The starting nanobody sat against a DUF1822 domain-containing protein from Cyanophyceae, on a patch of hydrophobic strands bordered by acidic loops. All structures and binding outcomes here were computed, not measured.

Target: MKNRKTLIIEGSSDRLEQILALFETGELDGTPELKILDVGIIATNCAAIKPVDLYRVWLDSLWSKGFQPAVRSSQATSTNKKIVRFQNISIEIVMTIVPLADLSEIQIFLQIRPVDGKGYLPAGLKVAILDELNEVILQKSTRDRSNLLDLTEDGDLICQLEDSFKLSLMLGDESVVESFPR

Starting binder: QVQLQESGGGLVMTGGSLRLSCAVSGRTLGINALAWFRQAPGKEREFVSGMKRVDDSTYSADSVKDRFTISRDKTKNTVYLQMNSLKPEDTAVYYCAASRRGLSDDDVRPGEYDYWGQGTQVTVSS

The two are predicted to dock like this:
């Protein structure tokens, strides 16, 4: 459009946030008129303005729900685990979150393991992913002597910004339901 | 539940081009693959082209792979089939389909798809 000029600023996210703050205060002298471009137009040549980071939202949610990093990393880790207890039995929920190429979606991998890799999962453990209307999206049950249940092995779990799901764990008459991301 | 609605069919001359659209509405959380099928009169429904949601990788039937391209627009929740160099043999009702399973790249069987649109007619005249 003929009344618009584009400025591409290359730098860290923190540096761009400082520049944007100067625009709000009017302290950026001599700067051409700027309009903040639609999110996603700047992605290749400017590290400046972050869109909503769906990966970070999910990671922060997992940690707030008691999940902890499952592997040691000098950076953020996408694999996280939490212990869930059914009376006398404990199991490990392992969730890995992976941003997809356009950053508007994440893929979630979900596994159930014995705590510390010792022994077997109880037979007849039923694990399901339910949508917001309680329809079953994925489900799997353990067999005798199972040391891993990989719920997302047979189907991808991909979430967009407003998606949520429930994880249902059922053993006999006892069940645990946990909602994600909120 | 997911709903699929095709549009863009019609009459076109041999050698022409047509783009079909499939609007996807409802909950897409568990949808992992999208595909186009077609059915000519008196024939079985056959696979045309498919796409995996996770990485947008595509697979097309040999008979159309050089002429037809599947794509999607995530912001509009719409899947497209661009059909070029159309032949009378392409005359059929075209269906959009979606699967909740993690499909292989070459899964061409209608039984692997859980949701179907009502179809749109494409007629290619000489």
């Amino acid at each position: 459009m003929k009344n618009r000029k584009t400025l591409i600023i290359e730098g860290s996210s923190d540096r761009l946030e400082q520049i944007l703050a100067l625009f709000e205060t009017g302290e950026l002298d001599g700067t051409p008129e700027l309009k903040i471009l639609d999110v996603g137009i700047i992605a290749t040549n400017c590290a400046a303005i972050k869109p909503v980071d769906l990966y970070r939202v999910w990671l922060d949610s997992l940690w707030s729900k008691g999940f902890q990093p499952a592997v040691r990393s000098s950076q953020a880790t996408s694999t996280n685990k939490k212990i869930v207890r059914f009376q006398n039995i404990s199991i490990e929920i392992v969730m890995t979150i992976v941003p997809l190429a356009d950053l508007s979606e994440i893929q979630i991998f979900l596994q159930i393991r014995p705590v510390d890799g010792k022994g077997y999962l109880p037979a007849g453990l039923k694990v399901a992913i339910l949508d917001e209307l309680n329809e079953v999206i994925l489900q799997k049950s353990t067999r005798d002597r199972s040391n891993l249940l990989d719920l997302t092995e047979d189907g991808d779990l991909i979430c967009q910004l407003e998606d949520s799901f429930k994880l249902s764990l059922m053993l006999g008459d006892e069940s645990v339901v946990e909602s994600f991301p909120r | 539940q997911v709903q699929l609605q095709e549009s863009g069919g019609g009459l076109v001359m041999t050698g022409g081009s047509l783009r079909l659209s499939c609007a996807v509405s409802g909950r897409t959380l568990g949808i992992n693959a999208l595909a186009w099928f077609r059915q000519a009169p008196g024939k079985e429904r056959e696979f045309v082209s498919g796409m995996k949601r996770v990485d947008d990788s595509t697979y097309s039937a040999d008979s159309v792979k050089d002429r037809f391209t599947i794509s999607r627009d995530k912001t509009k929740n719409t899947v497209y089939l661009q059909m070029n160099s159309l032949k009378p043999e392409d005359t059929a009702v075209y269906y959009c389909a979606a699967s909740r399973r993690g499909l292989s790249d070459d899964d061409v069987r209608p039984g692997e798809y859980d949701y179907w649109g009502q179809g749109t007619q494409v007629t290619v005249s000489s």

Numbering is sequential along each chain, not by an antibody scheme. In the binder's CDR1, R27 formed salt bridges with target D131 and E132, L29 lay against D131, L157, C159 and D163, and N32 hydrogen-bonded to the D156 backbone. In CDR2, R53 paired with target E105 and joined V54 against target I158. Framework K74 paired with target D102 and E105, and G102 in CDR3 made a backbone hydrogen bond with target D154.

## Trial 1

N to A at position 32 with R to K at position 53 was predicted to be unfavorable for binding. The variant could not be placed reliably. Alanine cannot make asparagine's side-chain bond to target D156, and lysine may have reached target E105 less well.

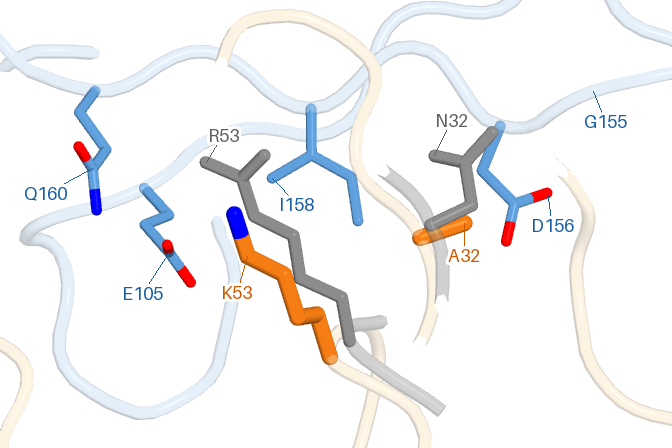
Binder mutations at 32 and 53 near target E105, D156 and I158, with old side chains gray, new ones orange and target residues blue. Throughout, dashed lines are the polar contacts of just the one model drawn; the text goes by what most predictions agree on, which may be fewer bonds.

## Trial 2

Modelling suggested that L to G at position 29 with G to P at position 102 greatly hindered recognition. No convincing complex emerged. Glycine removed the side chain covering target L157 and C159, while proline may have distorted the backbone that met target D154.

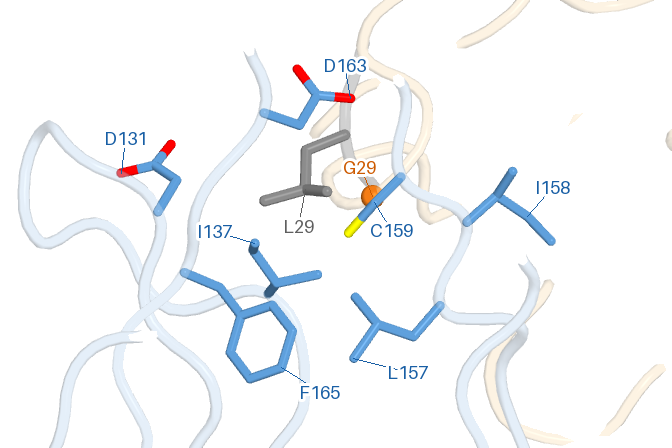
L to G at binder position 29, near target L157 and C159.

## Trial 3

With R to E at position 27, L to R at position 29 and N to Q at position 32, the binder was predicted to hold far more loosely. Its placement was uncertain. Plausibly, glutamate repelled target D131 and E132, and arginine suited leucine's hydrophobic site poorly.

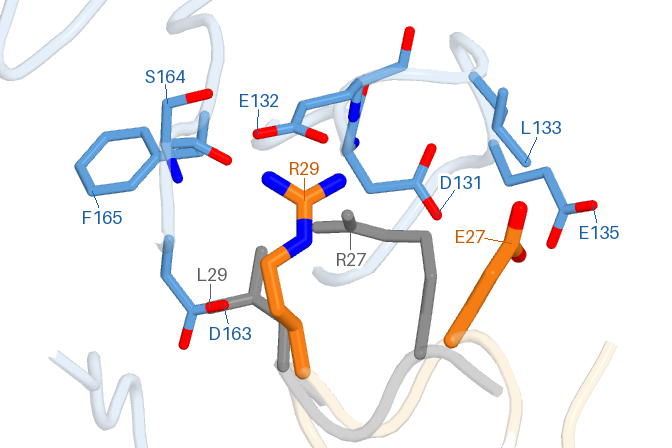
Binder mutations at 27 and 29, laid onto the earlier pose near target D131, E132 and D163.

## Trial 4

Built into the running best, V to F at position 54 and G to V at position 102 loosened predicted binding sharply. No dependable structure resulted. Both added bulk, so crowding near target I158 or D154 was one possibility.

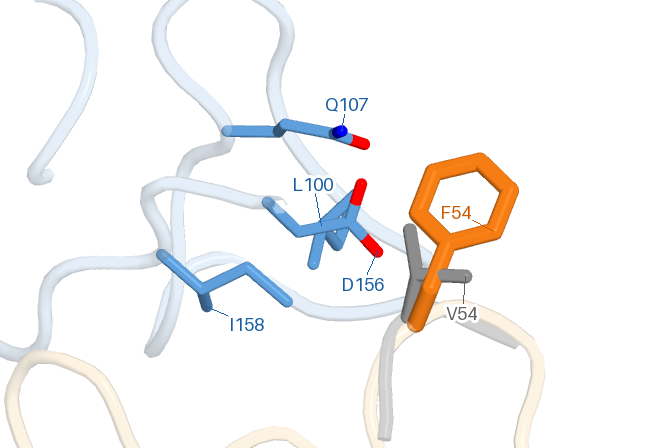
V to F at binder position 54, near target Q107 and I158.

## Trial 5

Upon L to D at position 29 and G to K at position 102, the complex was expected to form far less readily. Its geometry was unresolved, but aspartate would have brought negative charge beside target L157, D131 and D163, probably a poor match.

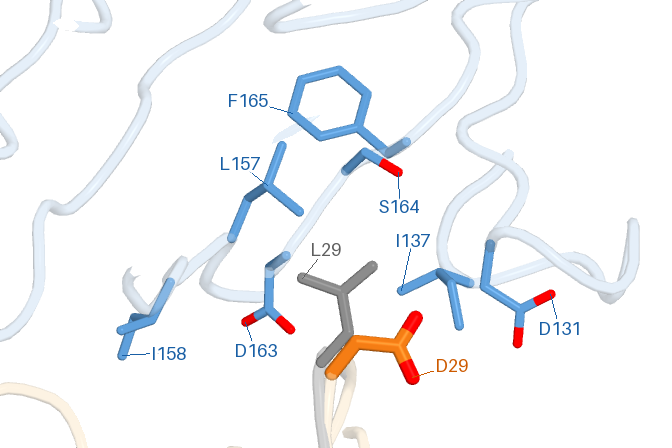
L to D at binder position 29, laid onto the earlier pose near target D131, L157 and D163.

## Trial 6

L to I at position 29 with G to I at position 30 gave a far better predicted binder, which became the running best. I29 kept target L157, C159 and D163, reached F165 and made a backbone hydrogen bond with I158. I30 rested on target I137, which glycine had only grazed. Binder R27 also gained I137 but lost its E132 salt bridge, and V54 eased off target I158. Isoleucine favors an extended backbone, which may have helped CDR1 pair with the target strand.

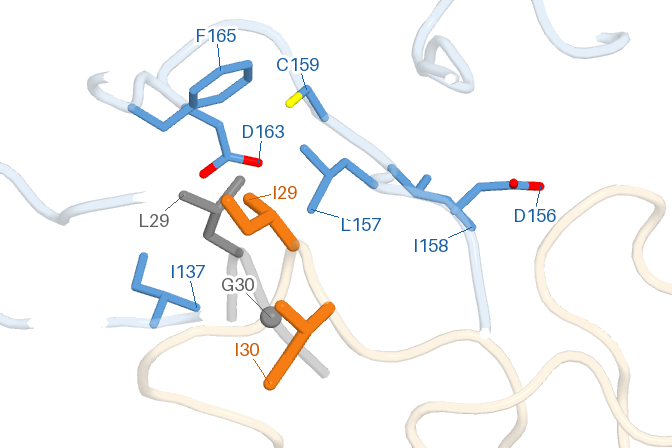
Binder mutations to isoleucine at 29 and 30, near target I137, I158 and F165.

## Trial 7

T to N at position 28 with V to Y at position 54 was computed to be strongly unfavorable. Both original residues had only brushed the target, and the variant had no trustworthy placement, so the contacts explained little. As in trial 4, an aromatic ring at 54 may have been too large.

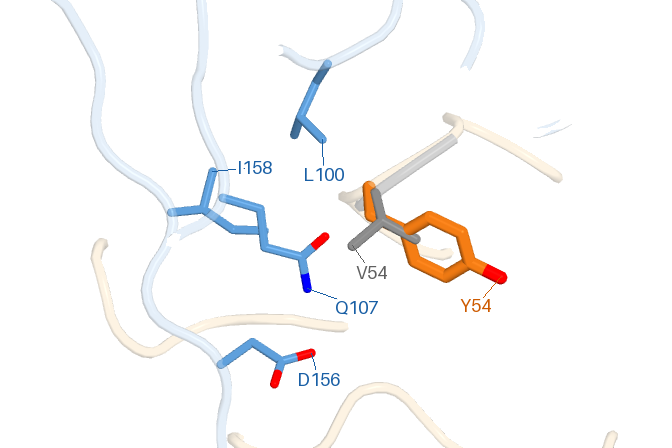
V to Y at binder position 54, near target L100, Q107 and I158.

## Trial 8

Modelling suggested that I to L at position 29, I to G at position 30 and V to G at position 108 hindered recognition. The binder shifted, losing the backbone bond to target I158 and the packing against I137. Binder position 108 made no lasting contact, so undoing trial 6 was the likelier cause.

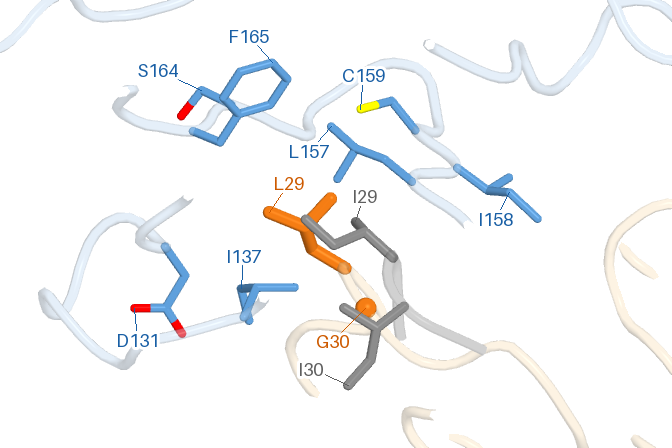
Binder mutations at 29 and 30, near target I137, L157 and I158.

## Trial 9

With G to R at position 102, R to G at position 109 and G to V at position 111, the binder was predicted to hold far more tightly, and all three were carried forward. G102 had by then only skimmed target D154. R102 hydrogen-bonded to the backbones of target T152, E153 and D154, lay along G155 and formed a salt bridge with D156, although binder K74 lost its E105 bridge. A long cation suited this acidic loop and probably drove the gain, since 109 and 111 made no steady contact, but it was not tested alone.

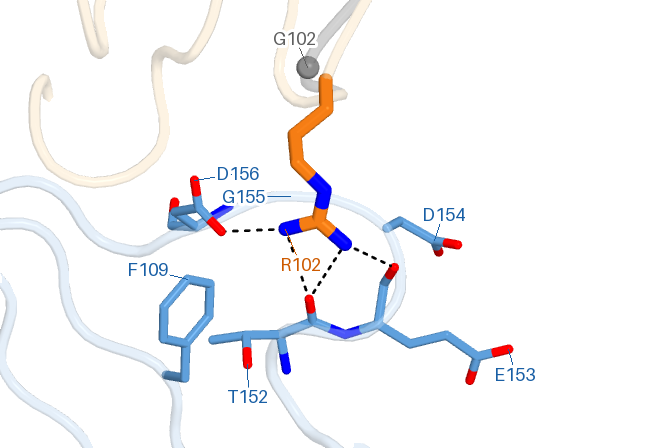
G to R at binder position 102, beside target T152 through D156.

## Trial 10

Introduced together, I to L at position 29, I to N at position 30 and N to L at position 32 greatly loosened predicted binding. No reliable arrangement emerged. The chemistry looked mismatched: a polar group would face target I137 and L138, while leucine's side chain could not hydrogen-bond to D156.

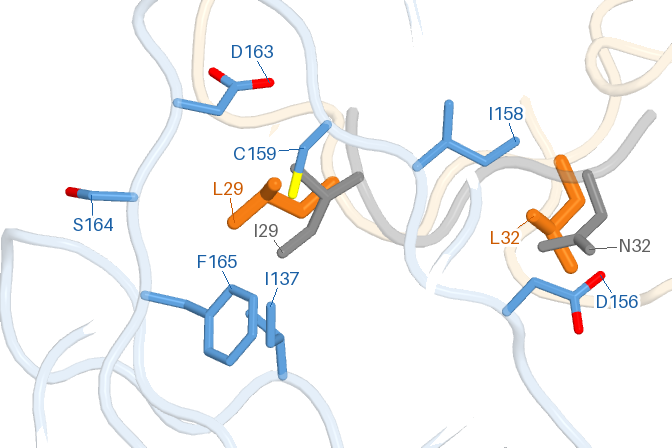
Binder mutations to leucine at 29 and 32, near target D156, I158 and C159.

## Trial 11

Upon I to V at position 29, V to E at position 54 and R to Y at position 102, the complex was expected to form far less readily. The binder's position was unclear. Adding an acid and removing a cation probably worked against this acidic surface.

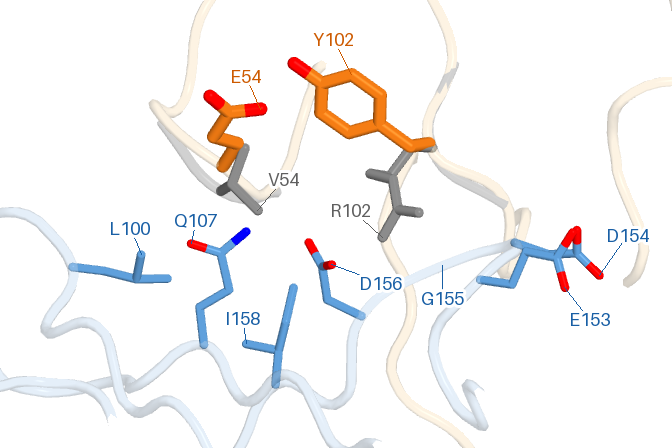
Binder mutations at 54 and 102, laid onto the earlier pose near target Q107, D154 and D156.

## Trial 12

I to L at position 29 with R to I at position 102 made a far worse predicted binder. L29 kept the backbone bond to target I158 but lost D163 and F165. I102 still touched target G155 and D156, without arginine's hydrogen bonds or salt bridge. Either loss could have mattered.

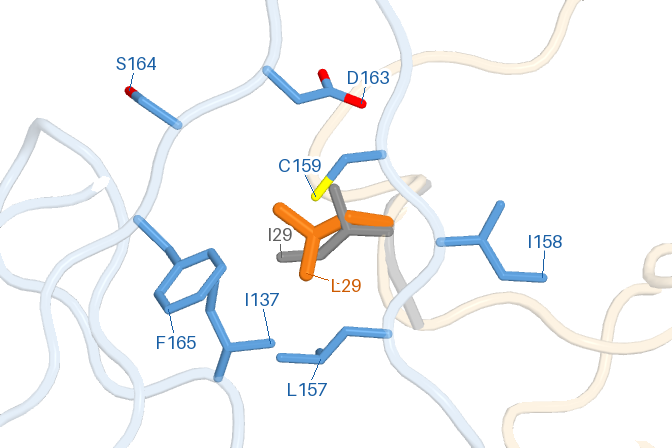
I to L at binder position 29, near target L157, D163 and F165.

## Trial 13

I to M at position 29 with R to M at position 53 was predicted to be unfavorable. M29 kept isoleucine's contacts, whereas M53 lost the salt bridge to target E105 and hardly reached I158. Binder K74 regained E105 but lost its bond to target Q160. The contacts pointed toward position 53 without isolating it.

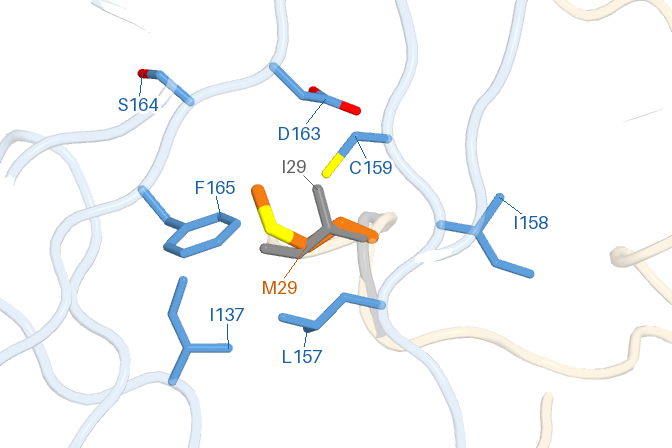
I to M at binder position 29, near target L157, C159 and F165.

## Trial 14

Modelling suggested that R to K at position 27, R to N at position 100 and R to H at position 102 left recognition about unchanged, so the running best stayed. K27 kept the salt bridge to target D131 but not E135. N100 gave up arginine's packing against target L138 and its bonds to the L151 and G155 backbones. H102 hydrogen-bonded to target D154 and D156, suggesting that a salt bridge there was dispensable.

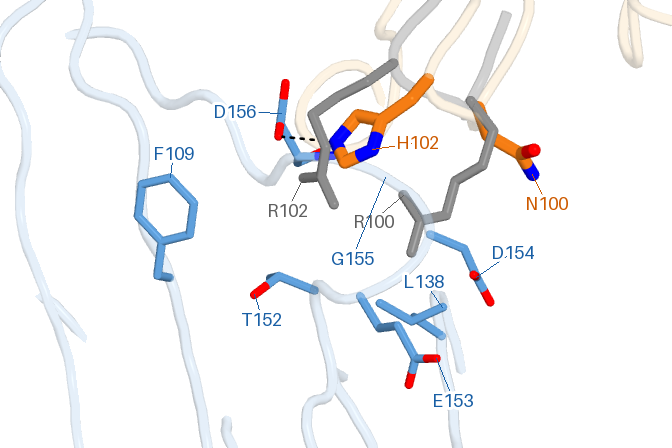
Binder mutations at 100 and 102, near target L138, D154 and D156.

## Trial 15

With I to L at position 29, V to P at position 54 and R to N at position 102, the binder was predicted to hold far more loosely. L29 lost target D163, while P54 added contacts with target L100 and I158. N102 kept only the backbone bond to target D154, perhaps being too short to span that loop.

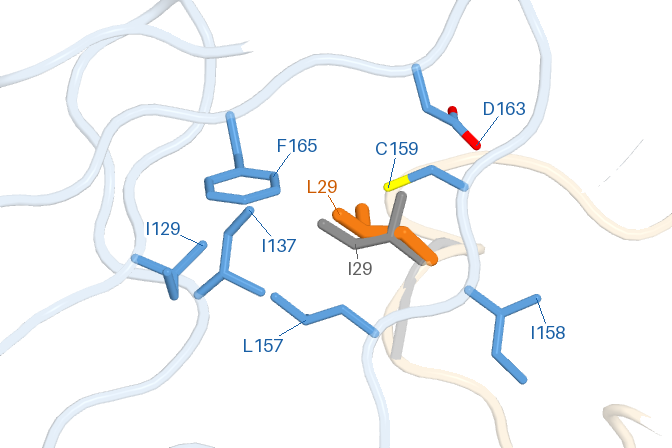
I to L at binder position 29, near target L157, C159 and D163.

## Trial 16

Built into the running best, I to W at position 30 and R to T at position 100 roughly preserved predicted binding and were not kept. W30 held target I137 and L138 and spread onto T152, G155, D156 and L157, while T100 scarcely reached G155. The ring's added packing may have offset the lost arginine.

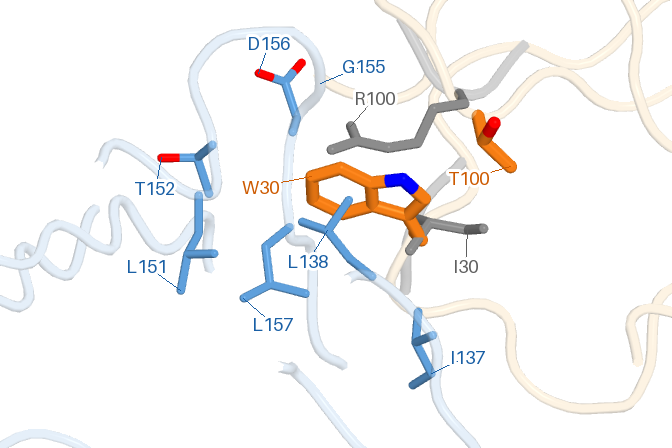
Binder mutations at 30 and 100, near target I137, L138 and G155.

## Trial 17

Upon N to Q at position 32, R to Y at position 53 and R to H at position 101, the complex was expected to form far less readily. Q32 kept its bond to the target D156 backbone, but both it and binder R102 lost their packing there. Y53 lost the E105 salt bridge and most contact with I158. H101 settled against target D154, apparently too little to compensate.

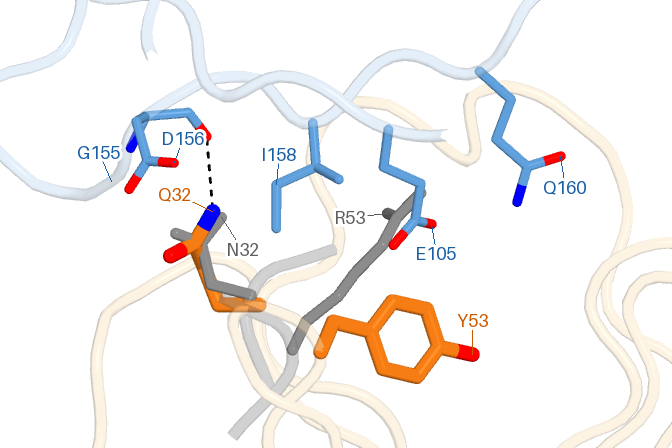
Binder mutations at 32 and 53, near target E105, D156 and I158.

## The final design and its interface

The overall best came from trial 9, with a confidently modelled interface and far better predicted binding than the start. It carried the new residues I29, I30, R102, G109 and V111.

Final binder: QVQLQESGGGLVMTGGSLRLSCAVSGRTIIINALAWFRQAPGKEREFVSGMKRVDDSTYSADSVKDRFTISRDKTKNTVYLQMNSLKPEDTAVYYCAASRRRLSDDDVGPVEYDYWGQGTQVTVSS

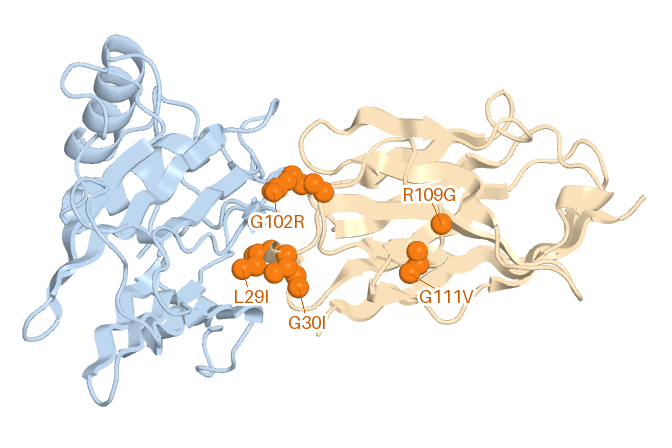
The final complex, target pale blue and binder pale orange, with side chains that differ from the start as orange spheres.

The predictions favored a hydrophobic CDR1 surrounded by cations and hydrogen-bond donors. At the center, binder I29 covered target L157, C159 and F165 and paired with the I158 backbone. Position 30 suited a hydrophobe over target I137 and L138, either isoleucine or, alongside T100, tryptophan. The target's acidic loop around D154 and D156 was best served by binder N32 and R102, with histidine tolerated at 102 in one combination. At the rim, the predictions favored a cation at 27 facing target D131 and arginine at 53 facing E105, whereas binder R100 was replaceable.

They disfavored variants with glycine or a charge at 29, an acid at 27, an aromatic or acid at 54, or a residue at 102 that engaged the acidic loop only sparsely. Even leucine at 29 consistently appeared in poorer designs than isoleucine. Because mutations always came in combination, each of these preferences remains an inference.